# A nanobody against a DUF721 domain-containing protein

The target was a DUF721 domain-containing protein from a Saprospiraceae bacterium.

Target sequence: MRKSNDQTLKDVLKEFVEQKKFKTRLSAKKLEALWHELFGALAGQYTEKVVYYNEIMTVHLSSSSLRKELMLNKPLILTQLNSRLKDQQVRDIEFR

Starting nanobody, numbered sequentially along the chain: EVQLVESGGGLVQAGGSLRLSCVASGISLANSINAWYRQPPGNERDWVATIFGSFTAYADSVKGRFTVSRDNAKNTLYLQMNSLEPEDTATYYCWDFLSGIWGQGTLVTVSS

Here is the predicted structure of the unmutated complex.
Amino acid sequence: MRKSNDQTLKDVLKEFVEQKKFKTRLSAKKLEALWHELFGALAGQYTEKVVYYNEIMTVHLSSSSLRKELMLNKPLILTQLNSRLKDQQVRDIEFR
Amino acid sequence: EVQLVESGGGLVQAGGSLRLSCVASGISLANSINAWYRQPPGNERDWVATIFGSFTAYADSVKGRFTVSRDNAKNTLYLQMNSLEPEDTATYYCWDFLSGIWGQGTLVTVSS
């Protein structure tokens, strides 16, 4: 009986971890699509990838000068990004 | 009211030059991202150039021939177009990121 409860708890915890990983990947795809919607062809030309982890969105860029300008304007970019989201808020955005 | 108004379009011969202007009212361009797009007859709207602070970027088809600039004191975005080709014929639109607003466009026709 206790052995059965321990295995059930381990299974629930494993399922929770796998669902969290899936939700994180799904959120990254949604955020990447939003990034391209906001910046259009500029994003298409310079964005290498978008990742999302622990409420931080990271945008990898192929231009150091674009990265610098985006970093200087992070509050503006974050506000525009979050204004398009309904059930989720990005806490911070990083440009690498 | 927030408005972007393009001007400077017209008919020009191949190899010629034009300067487009986009005057903003009701918003400041100074800390925004601004872009030029163009729509060739019967085609989709294509990105041309972007300016954002000191950063500028260009579509490959116009690189080296077009220059985007901004005069923050006049609240005006510019596109200097040199060595124009018939393929540059399009309606040119300016765009502002902060407001999400487009201008109504200015027609550029480049003849052979």

Every structure and binding outcome here was predicted by computer, and nothing was measured.

## CDR2 and its neighbouring loops

The first mutant combined F52->Y in CDR2 with F97->Y in CDR3, and it underperformed the starting design in silico. Binder F52 had rested against target E69, L70 and N73, and binder F97 against target L38, F39, I77 and Q80. Adding hydroxyls to these partly greasy contacts may have been costly, but the mutant had no reliable pose to check. The starting nanobody remained the best design so far.

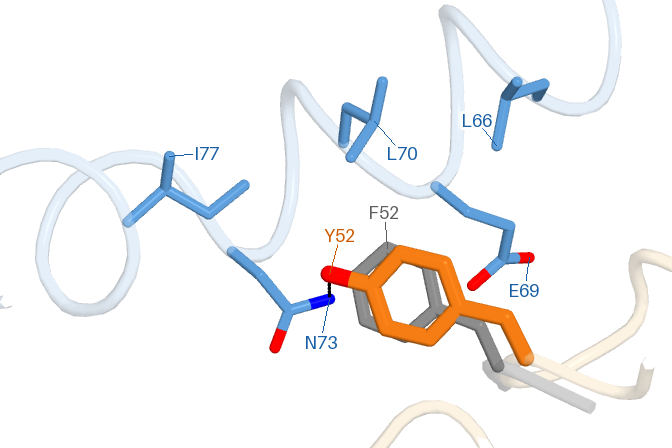
F52->Y near target E69, L70 and N73, with the old side chain gray, the new one orange and target residues blue. The close-ups each come from a single predicted structure, whose polar contacts are dashed; the description keeps to bonds found in a majority of the models.

For N31->D in CDR1 with F55->Y, the predicted effect was negative. Binder N31 had only grazed target N73 and L76, whereas F55 had nestled among target L42, Y46, S65 and L66. With the mutant's placement uncertain, neither the new charge nor the hydroxyl could be singled out, and both were dropped.

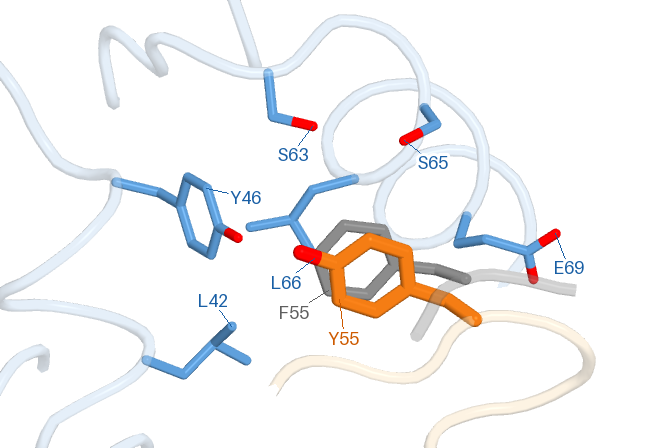
F55->Y near target L42, Y46, S65 and L66.

## The patch around target L38 and F39

Next came I33->N and L98->F, which together outperformed the starting design in silico by a wide margin. Binder N33 kept the isoleucine's contact with target F39 and added a hydrogen bond to the backbone of target L38. Binder L98 had touched only target L76, but F98 also reached L38, F39 and Q80, and its backbone hydrogen-bonded to R84. Nearby, binder F52 gained target F39, while F97 traded Q80 for G40.

A broad ring covering hydrophobic surface and an amide satisfying a backbone group could each have helped. This became the best design so far.

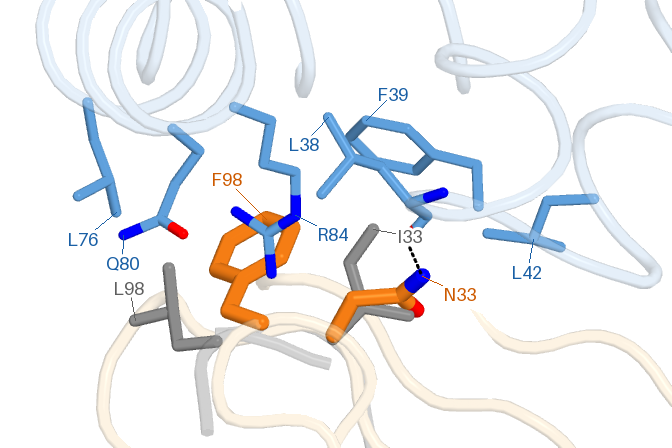
L98->F and I33->N near target L38, F39, L76, Q80 and R84, with the old binder laid onto the new pose.

## The CDR2 turn

F52->A with F55->L had a strongly negative predicted effect and was discarded. The two rings had covered a stretch of target helices including F39, L42, Y46, L66, L70 and I77. Smaller side chains presumably could not fill that space, although no dependable pose emerged.

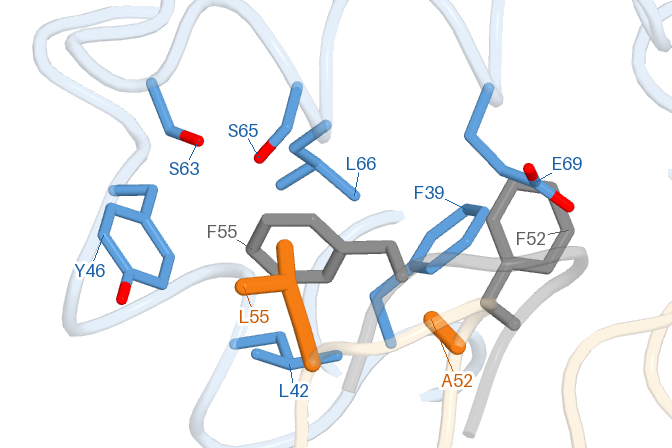
F55->L and F52->A near target F39, L42, Y46 and L66.

The mutant carrying G53->E and S54->E also underperformed badly in silico and was not kept. Binder G53 had lain at the fringe of target E69, which S54 held through backbone and side-chain hydrogen bonds. No convincing complex was predicted, but repulsion between the new glutamates and E69 was a plausible cause.

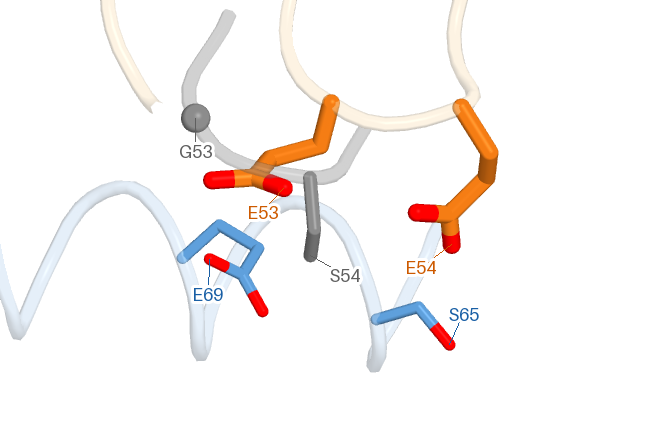
G53->E and S54->E near target S65 and E69.

## CDR3 and the adjoining surface

With G100->R, the predicted effect was positive. The glycine had made no stable contact, while the long, cationic arginine formed a salt bridge with target E37. That attraction apparently outweighed the nearby positive charge of target R84, and the mutant became the best design so far.

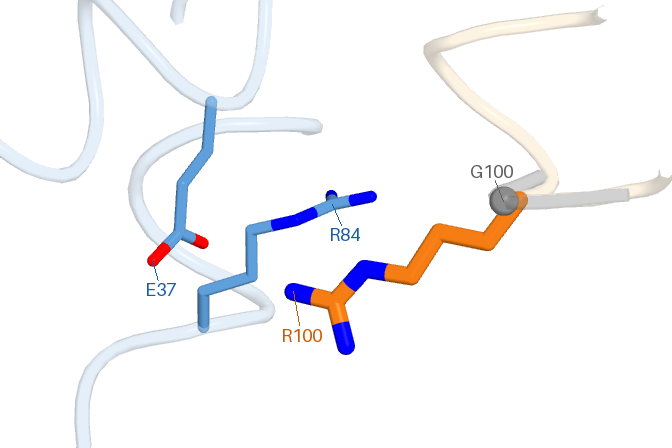
G100->R near target E37 and R84.

F97->M heavily underperformed that design in silico. The methionine still touched target L38 and F39 but lost G40. Binder F52 picked up target L66, yet binder N33 lost both its hydrogen bond and its contact with F39, and F98 lost L38. The cost seemed to lie in this disturbance of the neighbours, and F97 stayed.

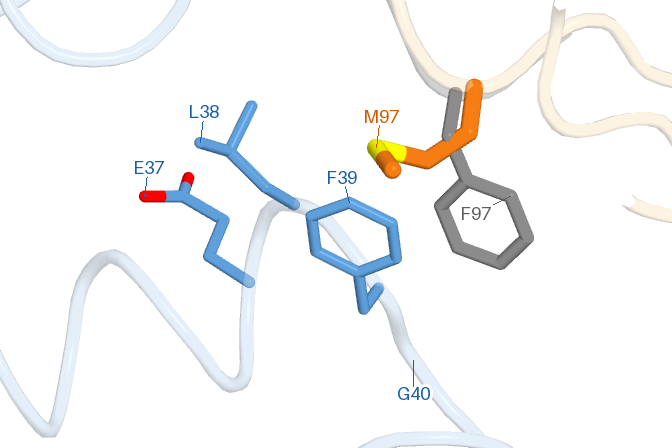
F97->M near target L38, F39 and G40.

T50->D with Y58->L made no appreciable difference to the prediction. Binder D50 leaned on target L42 as the threonine had, and L58 gave up only a glancing contact with target Q45. Little changed at the interface, and neither substitution was adopted.

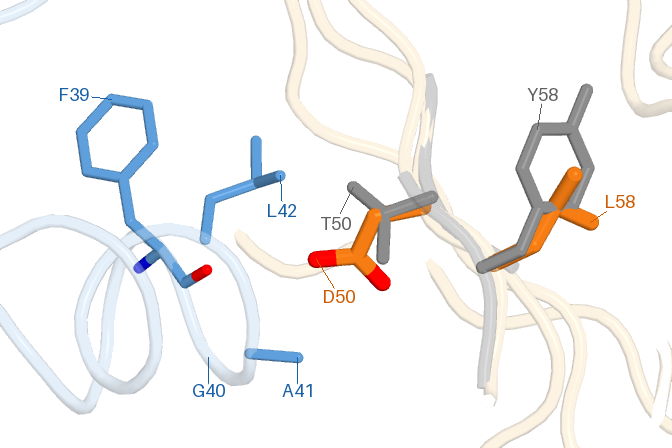
T50->D and Y58->L near target A41 and L42.

The predicted effect of F97->V with F98->D was sharply negative. Binder V97 retained only target L38. Binder D98 hydrogen-bonded to target Q80 but lost the ring's packing and the backbone bond to R84. A small carboxylate was probably a poor cover for target L38, F39 and L76, though the valine might have shared the blame. The pair was rejected.

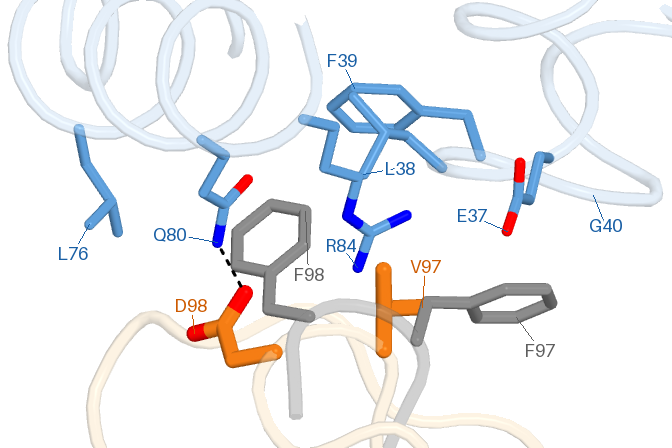
F98->D and F97->V near target L38, F39, L76, Q80 and R84.

Then came N34->T with F97->D, a mutant that outperformed the best design so far in silico and replaced it. Neither residue at binder position 34 touched the target consistently, and D97 kept target L38 while losing F39 and G40. Binder N31 settled against target L76. Binder R100 lost its salt bridge to target E37, though it still lay against that residue, and was no longer close to R84.

These contacts did not readily explain the gain, and neither substitution was tested alone. Still, a ring at position 97 was evidently dispensable in this combination.

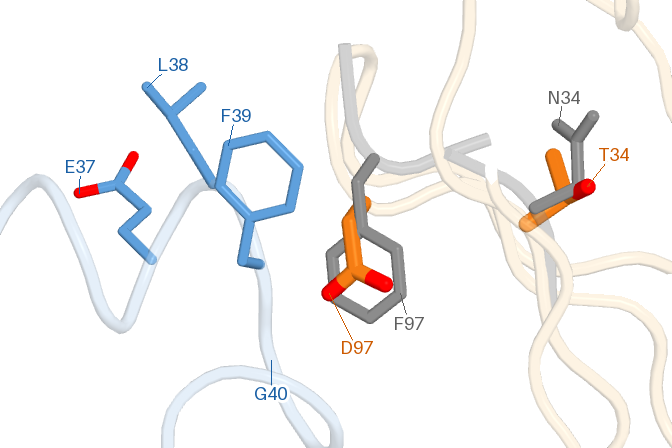
F97->D and N34->T near target L38, F39 and G40.

Pairing F55->L with R100->K gave a negative predicted effect, so neither was retained. Binder L55 preserved most of the ring's contacts but no longer reached target Y46. Binder K100 stayed against target E37 and hydrogen-bonded to its backbone, and framework W47 gained target Q45. Losing the aromatic contact with Y46 was a plausible cost, although the lysine's part could not be separated.

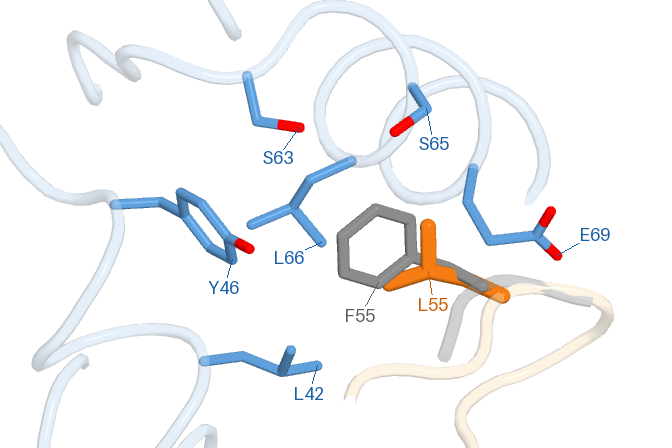
F55->L near target L42, Y46 and L66.

F98->G, on its own, underperformed severely in silico and was set aside. The backbone hydrogen bond to target R84 survived, but the packing against L38, F39, L76 and Q80 vanished. Binder N33 also lost its hydrogen bond, and F52 exchanged target I77 for L42. The ring therefore seemed both to cover the patch and to steady its neighbours.

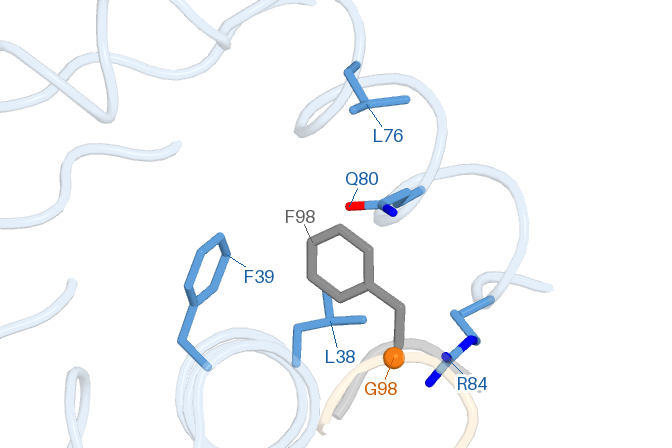
F98->G near target L38, F39, L76, Q80 and R84.

## The rim at target L76 and E69

The predicted effect of N31->E was neutral. The glutamate rested on target L76 as the asparagine had, and binder W47 gained target Q45. This edge position seemed able to accommodate a charge without profiting from it, and N31 stayed.

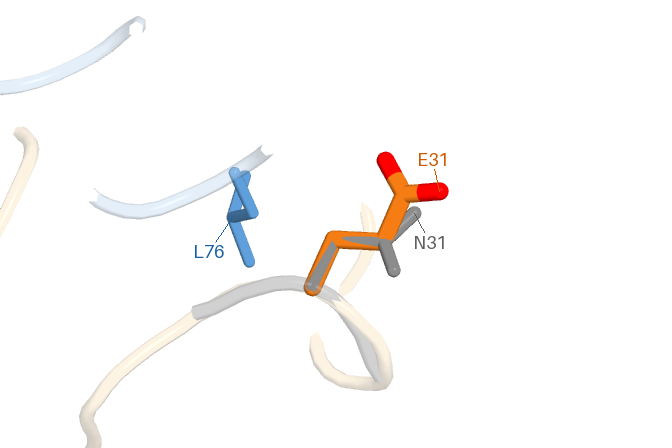
N31->E beside target L76.

G53->D had a large negative predicted effect and was dropped. The glycine had just brushed target E69, and the mutant could not be placed reliably. As with the earlier glutamate here, an acid may have repelled E69, or the turn may have needed glycine's small size and flexibility.

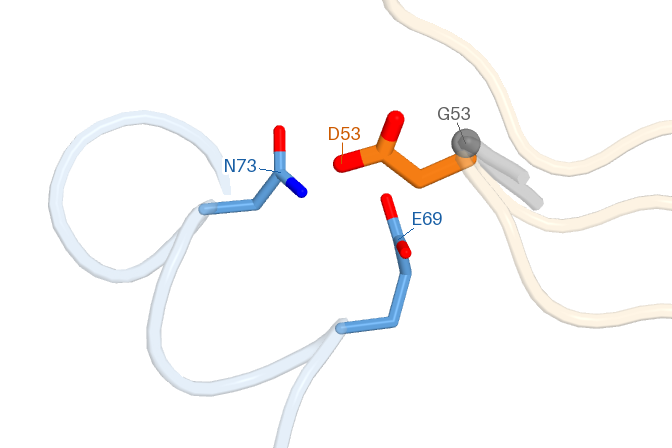
G53->D near target E69 and N73, with the mutant laid onto the earlier design's pose.

S54->H performed on a par with the best design so far in silico and was not adopted. Histidine lost the serine's side-chain hydrogen bond to target E69 but kept the backbone one, suggesting that the hydroxyl mattered little.

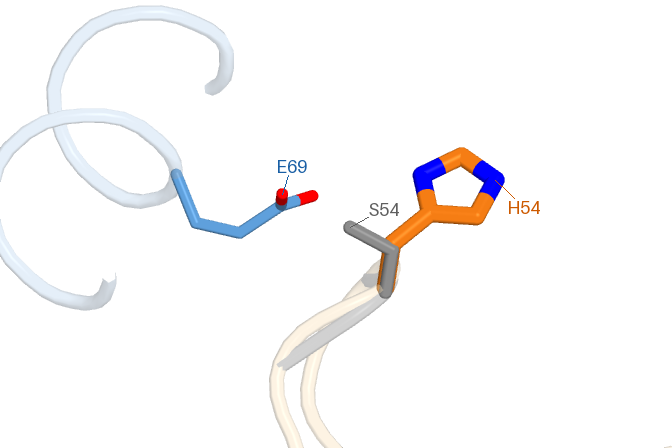
S54->H beside target E69.

S54->R likewise left the prediction essentially unchanged, so the serine remained. Arginine kept the backbone hydrogen bond and formed a salt bridge with target E69. Such a pair may gain little when water competes for both charges.

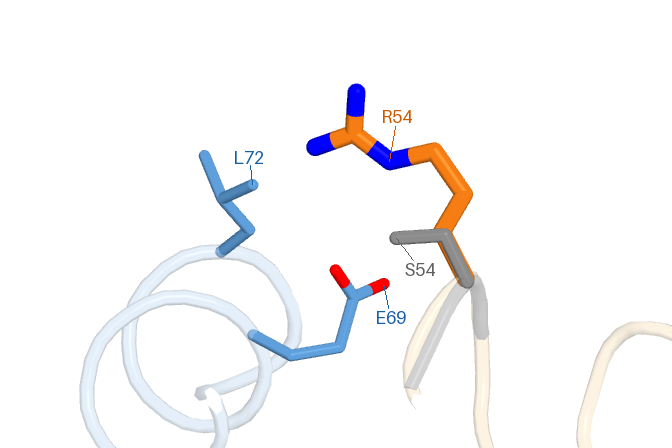
S54->R near target E69 and L72.

## The interface as a whole

The best design overall carried I33->N, N34->T, F97->D, L98->F and G100->R. It far outperformed the starting nanobody in silico, and its interface was predicted with confidence.

Final sequence: EVQLVESGGGLVQAGGSLRLSCVASGISLANSNTAWYRQPPGNERDWVATIFGSFTAYADSVKGRFTVSRDNAKNTLYLQMNSLEPEDTATYYCWDDFSRIWGQGTLVTVSS

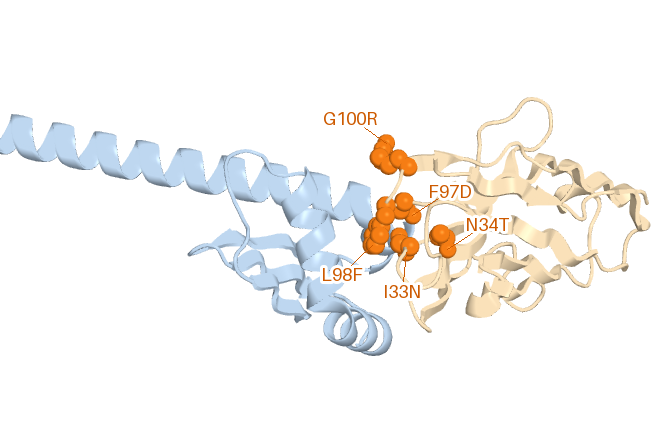
The whole final complex, with the target pale blue, the binder pale orange and side chains that differ from the start as orange spheres.

The predictions favored phenylalanines spread across the target's hydrophobic helical surface. The clearest case was binder F98, covering target L38, F39 and L76. Binder F52, over target F39, L70 and I77, and F55, over L42, Y46 and L66, also appeared to carry the interface, though they were only ever changed alongside other positions.

Around those rings, the predictions favored polar partners: an amide at binder position 33 for the backbone of target L38, a backbone hydrogen bond from position 54 to target E69, and arginine at 100 beside target E37. Position 97 did well as aspartate when accompanied by T34, while the side chains tried alone at 31 and 54 made little difference. The changes to avoid, by these predictions, were shrinking the rings at 52, 55 and 98 or adding hydroxyls at 52 and 55, putting methionine at 97, and replacing G53 with an acid next to target E69.